The target is a Gag-pol polyprotein from Pentapetalae, or possibly one domain of it.

Target sequence: MVAYLRSMNIKTWKSVLFGWTPPQRTLPDGTLIEKPEMEWTVKEREASMENSKALDAIRGCVNINVDILIRTCASAKEAWETLACVFEGTPKA

Starting nanobody, numbered sequentially along the chain: QVQLVESGGGLVQAGGSLRLSCAASGSPFEIYHMGWYRQAPGKQRDFLAVITIYDDTTYADSVKGRFTISRDNAKNTAYLQMNSLKVEDTAVYYCAAALRGATRFSYWGQGTQVTVSS

Predicted starting complex, target first:
């Protein structure tokens, strides 16, 4: 699985390593809030797509019984860490 | 946790320019939104600019067009380019970081003094 994921482009692999969260904007007092999807920039949409590609790749490498554990993950990093915990006992740093 | 150190502050004449740097260490820089704030004596800390992890930028109206925030992930550094400085820009300038997904900036540098003389 690691070799397959490393064969992806660098942006997709970075979604696994660093994770993804919904894009945010800043209010005048410095508070960070999620952006409505209609306000996402091209770069933010690309990051969401790269996360989805990484999730799809991970889910394509596992059987149905393992897929049940990760199918609701929003983040490829969350899915990856869940699998590492199940198969290796602890998440890799 | 991320550690932040500002540099580049000093004395500058009105109309002049100054570039502040914020060096980050102790954590992957790529997962932090970066921001700049300032606090003048007797005033509350004011938001100036943010650059997100996706390089989207937002500026306070008071500095829009004069200040530019940027980041260089290879150097783990954020910058604030300040042009057309005014006496009212005199303040302590703070670099801030927020982990992606956080609701507020939680990591702060110690600040660097910027003084704009007439």
């Amino acid at each position: 699985m690691v070799a397959y994921l490393r064969s992806m482009n660098i942006k997709t692999w970075k979604s696994v390593l660093f994770g993804w969260t919904p894009p945010q904007r800043t209010l005048p007092d410095g508070t960070l809030i999620e952006k409505p999807e209609m306000e996402w920039t091209v770069k933010e949409r690309e990051a969401s797509m790269e996360n989805s590609k990484a999730l799809d790749a991970i889910r394509g490498c596992v059987n149905i019984n393992v897929d049940i554990l990760i199918r609701t993950c929003a983040s490829a990093k969350e899915a990856w860490e869940t699998l590492a915990c199940v198969f290796e006992g602890t998440p890799k740093a | 946790q991320v550690q932040l150190v500002e540099s580049g502050g000093g004395l500058v004449q009105a109309g002049g320019s100054l570039r502040l740097s914020c060096a980050a260490s102790g954590s992957p820089f790529e997962i932090y939104h970066m921001g700049w704030y300032r606090q003048a004596p007797g005033k509350q800390r004011d938001f100036l600019a943010v650059i997100t992890i996706y390089d989207d930028t937002t500026y306070a109206d008071s500095v829009k067009g004069r200040f530019t925030i940027s980041r260089d992930n290879a150097k783990n550094t954020a910058y604030l380019q300040m042009n057309s400085l005014k006496v009212e820009d005199t303040a302590v300038y703070y670099c801030a970081a927020a982990l992606r997904g956080a609701t507020r900036f939680s990591y702060w540098g110690q600040g660097t003094q910027v003084t704009v003389s007439s």

All structures and binding changes here are computed predictions, not experimental observations.

Problem 1. In the binder's CDR1, P28 only grazes the target's F18. What is the expected effect on binding of P to N at position 28?

Solution. It is expected to enhance binding, and this design becomes the reference, the best so far, on which the next round builds. N28 makes no lasting contact with the target, so contacts do not explain the gain. Removing proline may let the loop settle more comfortably.

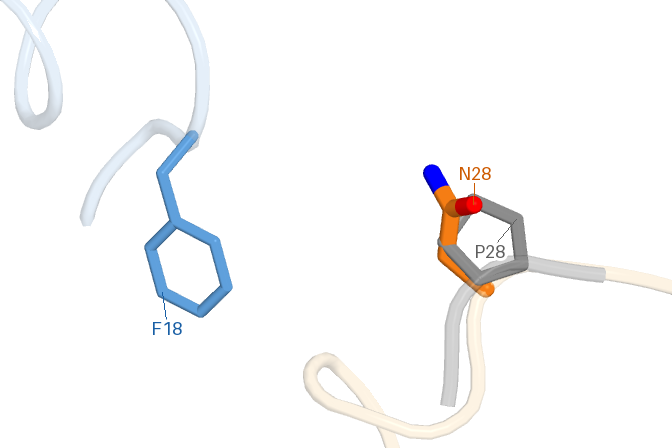
P to N at position 28 near the target's F18, with the old side chain gray, the new one orange and the target blue. In every panel, a dashed line is a polar contact in that particular model; the text goes by what most predictions agree on, which may be fewer bonds.

Problem 2. The binder's Y54, in CDR2, rests against the target's E44 and A47. Its T103, in CDR3, forms a backbone-to-backbone hydrogen bond with the target's L32. What would you expect from Y to K at position 54 with T to I at position 103?

Solution. Expect much weaker binding, and the reference stays. No reliable complex is predicted. Lysine might seem suited to the target's E44, but it gives up a broad ring that probably fits this helical surface. Either mutation could be responsible.

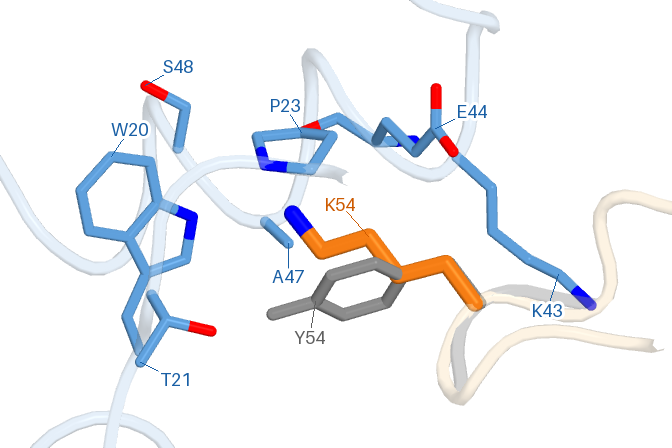
Y to K at position 54, overlaid on the reference pose, with target residues including K43, E44 and A47.

Problem 3. The binder's V50, in CDR2, leans on the target's T26, while its T103 bonds to the backbone of the target's L32. What happens to affinity with V to P at position 50 and T to R at position 103?

Solution. Predicted affinity rises, and both mutations enter the reference. P50 and R103 keep their predecessors' contacts. Elsewhere, the binder's framework residue F47 now reaches the target's D29, and its Y54 reaches the target's K43. The binder may sit more snugly, though this round cannot say which mutation helps.

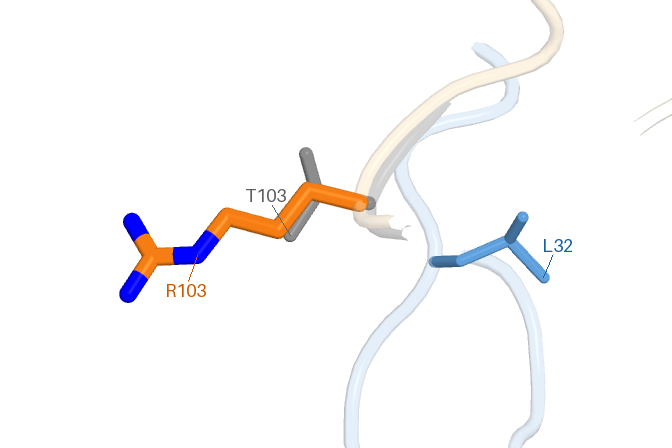
T to R at position 103 beside the target's L32.

Problem 4. The binder's D56 forms a salt bridge with the target's K35, while lying near the like-charged E44. Its G101 hydrogen-bonds through the backbone to the target's Q24, and its R104 brushes the target's L32. Imagine D to H at position 56, G to T at position 101 and R to P at position 104. How would affinity compare?

Solution. Predicted affinity is far lower than that of the reference, which is kept. The variant finds no convincing placement. Histidine gives up the negative charge, while branched threonine and rigid proline could distort CDR3, but these effects cannot be separated.

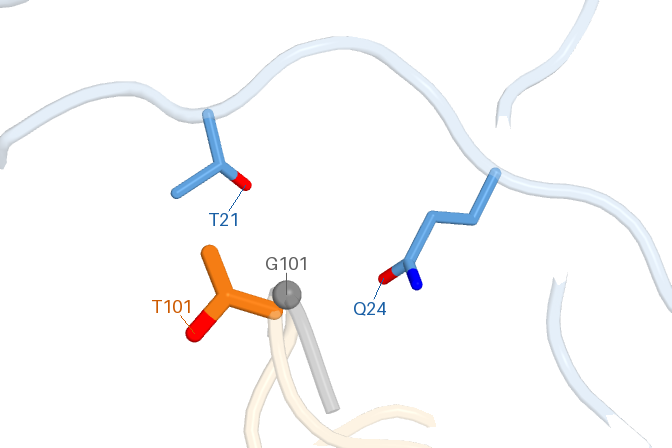
G to T at position 101, overlaid on the reference pose, with the target's T21 and Q24.

Problem 5. The binder's H33 hydrogen-bonds to the target's Q24 and lies against its L32. The binder's T58 makes only glancing contact with the target's T26. Rate H to N at position 33 together with T to N at position 58.

Solution. The pair is most likely neutral for predicted binding and is not adopted. N33 keeps the bond to Q24 but loses L32, and N58 has no stable partner. The binder's Y54 trades the target's K43 for P23. The hydrogen bond at position 33 may matter more than the ring.

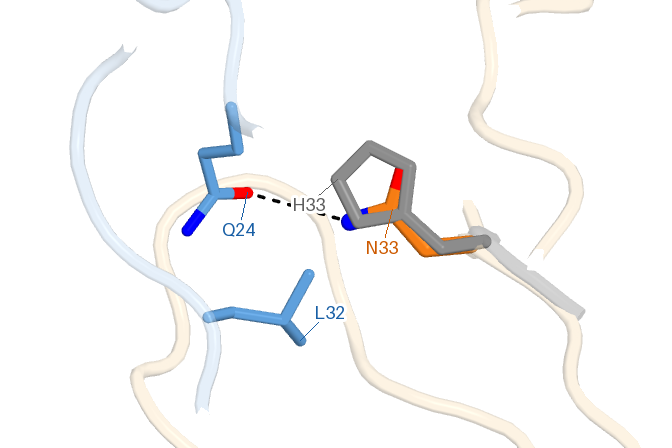
H to N at position 33 with the target's Q24 and L32.

Problem 6. The binder's R100 hydrogen-bonds to the backbone of the target's F18 and G19, and lies along both and T21. What is the expected effect of R to Q at position 100?

Solution. It is expected to have little effect on binding, so R100 stays. Q100 keeps both backbone bonds and adds bonds to the backbone and side chain of the target's T21, though it now packs only against T21. The binder's Y54 leaves the target's K43. Position 100 seems to need a long hydrogen-bond donor more than a charge.

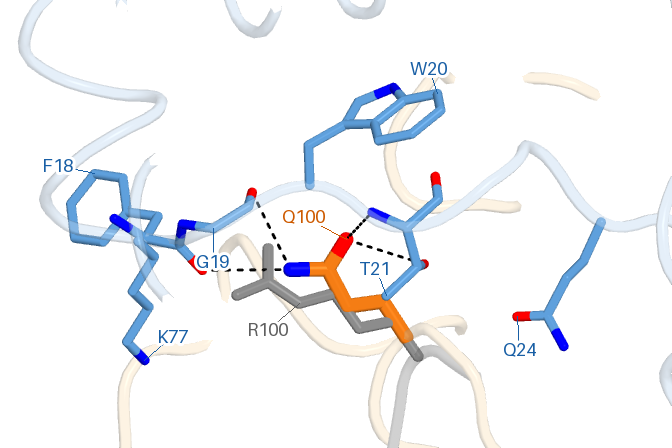
R to Q at position 100 with target residues including F18, G19, T21 and K77.

Problem 7. The binder's R103 pairs its backbone with that of the target's L32. What would you expect from R to T at position 103, restoring the starting residue?

Solution. Expect roughly unchanged binding, and the reference keeps R103. T103 makes the same bond, which needs no side-chain atoms. The binder's E30 gains contact with the target's F18, while its Y54 loses the target's K43. Since arginine is dispensable, P50 probably accounts for the gain in round 3.

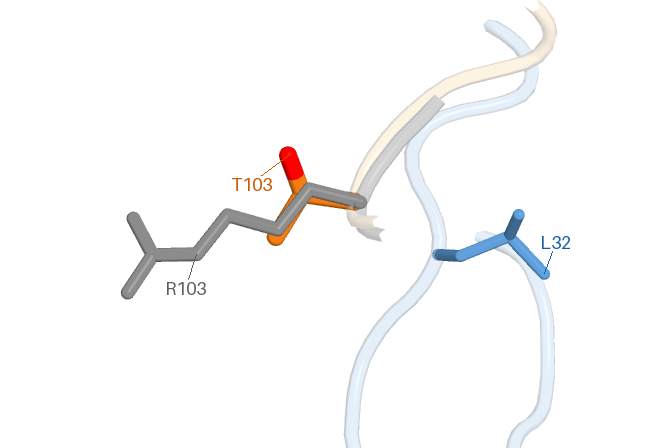
R to T at position 103 beside the target's L32.

Problem 8. The binder's D56 pairs with the target's K35 near E44, and its A98 and R104 both skim the target's L32. What happens to affinity with D to K at position 56, A to L at position 98 and R to W at position 104?

Solution. Predicted affinity falls sharply, with no dependable binding arrangement, and the mutations are dropped. Lysine could attract the target's E44 but would face a like charge in K35. The two bulkier residues might also crowd CDR3. No single cause is isolated.

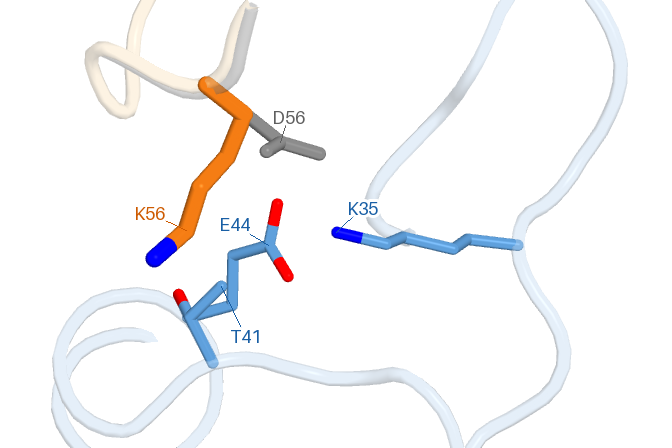
D to K at position 56, overlaid on the reference pose, with the target's K35, T41 and E44.

Problem 9. The binder's A98 lightly touches the target's L32, and its R103 bonds to that residue's backbone. Imagine a version differing only by A to Y at position 98 and R to A at position 103. How would its affinity compare?

Solution. Predicted affinity is far below the reference, which stands, and no trustworthy complex emerges. Position 103 accepts both threonine and arginine, so suspicion leans toward the large tyrosine at the base of CDR3, although alanine is not cleared.

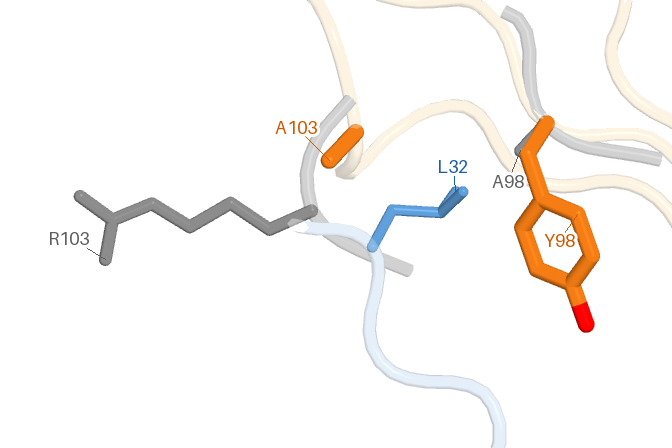
A to Y at position 98 and R to A at position 103, overlaid on the reference pose, with the target's L32.

Problem 10. The binder's Y54 lies across the target's K43, E44 and A47, while its A98 grazes the target's L32 and its R103 bonds to the L32 backbone. Rate Y to F at position 54, A to L at position 98 and R to F at position 103 as a set.

Solution. The set is most likely very harmful to predicted binding and is discarded. Its placement on the target is unresolved. Phenylalanine at 54 removes only a hydroxyl, but that loss is not tested alone. Enlarging position 98 again accompanies a steep drop, suggesting little room there.

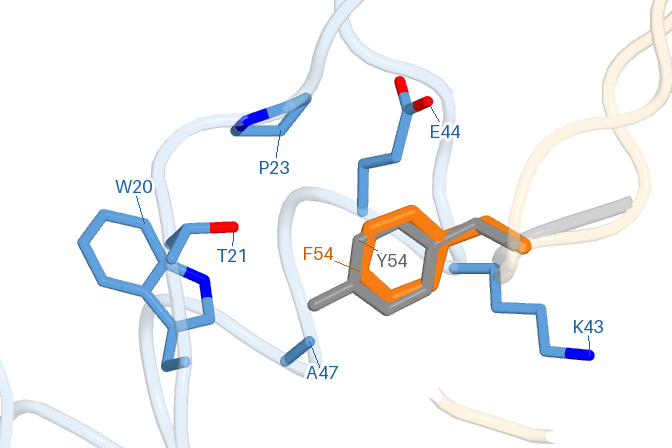
Y to F at position 54, overlaid on the reference pose, with target residues including T21, P23, E44 and A47.

Problem 11. The binder's P50 rests on the target's T26, its Y54 on the target's K43, E44 and A47, and its R103 bonds to the target's L32 backbone. What is the expected effect of P to V at position 50, Y to K at position 54 and R to N at position 103?

Solution. They are expected to diminish binding greatly, leaving no credible complex, and the reference is retained. Valine at 50 is compatible with the starting complex, so it is unlikely to explain this alone. K54, shared with round 2, is the stronger suspect, though position 103 changes both times.

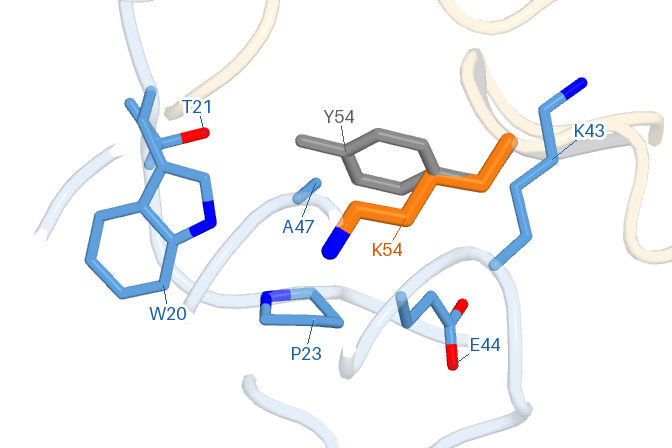
Y to K at position 54, overlaid on the reference pose, with target residues including P23, K43, E44 and A47.

Problem 12. The binder's G101 and R103 bond through their backbones to the target's Q24 and L32 respectively, and its S106 has no steady contact. What would you expect from G to R at position 101, R to T at position 103 and S to D at position 106?

Solution. Expect stronger binding, and all three mutations join the reference. Both backbone bonds survive, and R101 adds packing against the target's T21. The binder's E30 and I53 gain the target's F18, its H33 now also presses on Q24, and its Y54 loses K43. T103 alone was neutral and D106 has no lasting partner, so R101 is the likeliest contributor, though an indirect effect of D106 remains possible.

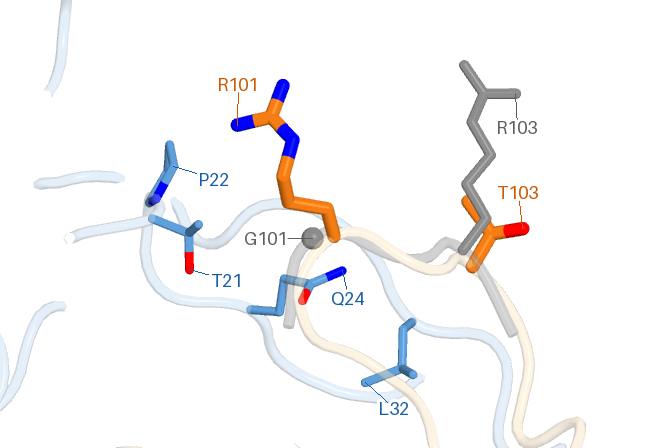
G to R at position 101 and R to T at position 103, with the target's T21, P22, Q24 and L32.

Problem 13. The binder's A102 hydrogen-bonds through its backbone to the target's Q24. What happens to affinity with A to N at position 102?

Solution. Predicted affinity holds steady, and alanine stays. N102 keeps the backbone bond and adds nothing, so a modest polar side chain seems tolerated but unused.

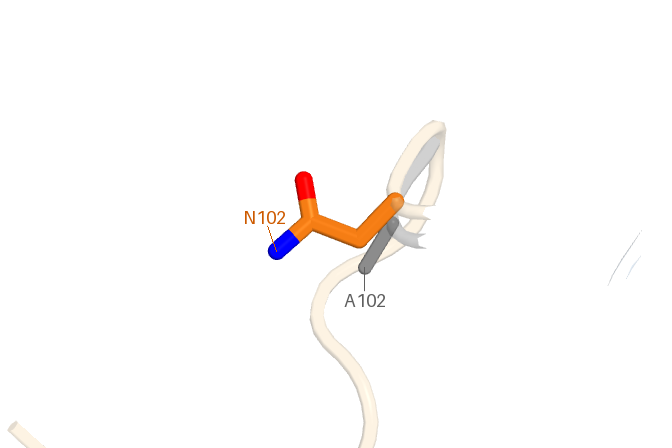
A to N at position 102, with no target residue near enough to be drawn.

Problem 14. The binder's I31 sits against the target's F18, and its A102 makes a backbone bond to the target's Q24. Imagine I to S at position 31 with A to L at position 102. How would affinity compare?

Solution. Predicted affinity is much lower than the reference, so neither mutation is kept. No well-defined complex forms in the prediction. Serine removes a hydrophobic partner for F18, and leucine could disturb CDR3. Asparagine's tolerance at 102 points tentatively toward the loss of I31.

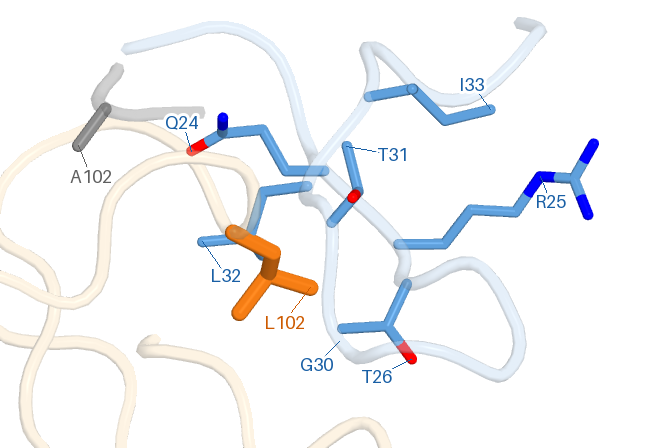
A to L at position 102, overlaid on the reference pose, with target residues including Q24, T26 and L32.

Problem 15. The binder's Y54 now hydrogen-bonds to the backbone of the target's T21 and rests against its P23, E44 and A47. Rate Y to E at position 54.

Solution. It is most likely harmful to predicted binding, and tyrosine stays. E54 keeps only the contact with the target's E44, placing two negative charges together. The binder's I31 and I53 lose the target's F18, although its N28 gains it. Repulsion and the missing tyrosine probably both contribute.

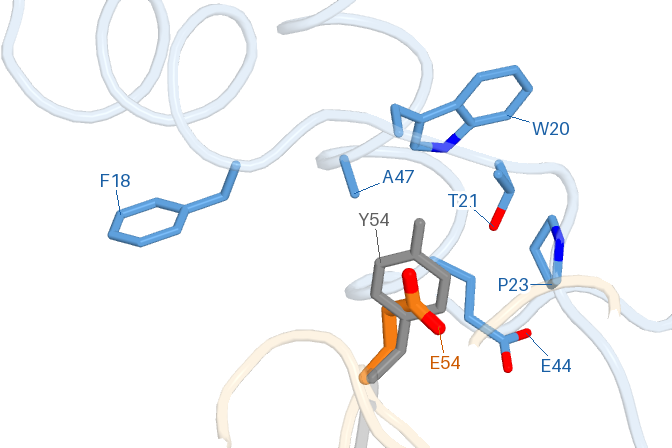
Y to E at position 54 with target residues including F18, T21, P23 and E44.

Problem 16. The binder's Y54 spans the target's T21, P23, E44 and A47, and its D56 pairs with the target's K35. What is the expected effect of Y to S at position 54 with D to E at position 56?

Solution. The pair is expected to diminish binding and is not carried forward. E56 preserves the salt bridge, still near the target's E44. S54 touches and hydrogen-bonds to E44 but reaches none of tyrosine's other partners, and the binder's E30, I31 and I53 all lose the target's F18. The echo of round 15 suggests that tyrosine helps seat the neighbouring CDR1.

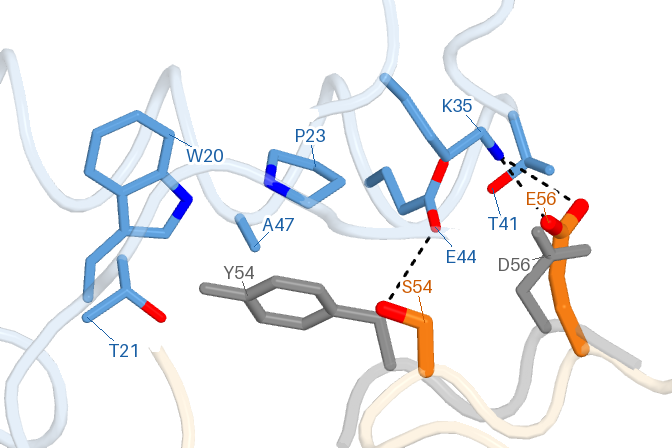
Y to S at position 54 and D to E at position 56, with target residues including P23, K35 and E44.

The best design overall comes from round 12 and carries N28, P50, R101 and D106. It is predicted to bind far better than the start, with a confidently modelled interface.

Final sequence: QVQLVESGGGLVQAGGSLRLSCAASGSNFEIYHMGWYRQAPGKQRDFLAPITIYDDTTYADSVKGRFTISRDNAKNTAYLQMNSLKVEDTAVYYCAAALRRATRFDYWGQGTQVTVSS

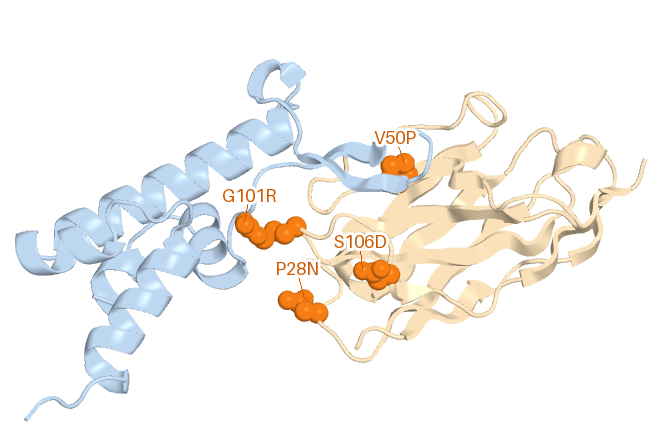
The final complex, with the target pale blue, the binder pale orange and side chains that differ from the start as orange spheres.

The predictions favor a CDR3 whose backbone at 101 to 103 bonds to the target's Q24 and L32, with a long donor such as arginine or glutamine at 100 and, probably, arginine at 101 against the target's T21. They favor tyrosine at binder position 54, bridging the target's T21 loop and E44 helix, and acidic residues at 55 and 56 facing the target's K43 and K35. The target's F18 appears to want hydrophobic partners at 31 and 53, and its Q24 a hydrogen-bonding side chain at 33. The binder's F47, P50 and F105 cover the target's hairpin from T26 to L32, and asparagine is preferred to proline at binder position 28.

The clearest change to avoid is replacing the binder's Y54. Enlarging A98, removing the acid at 56 and shrinking I31 also look risky, though each is tested only alongside other mutations.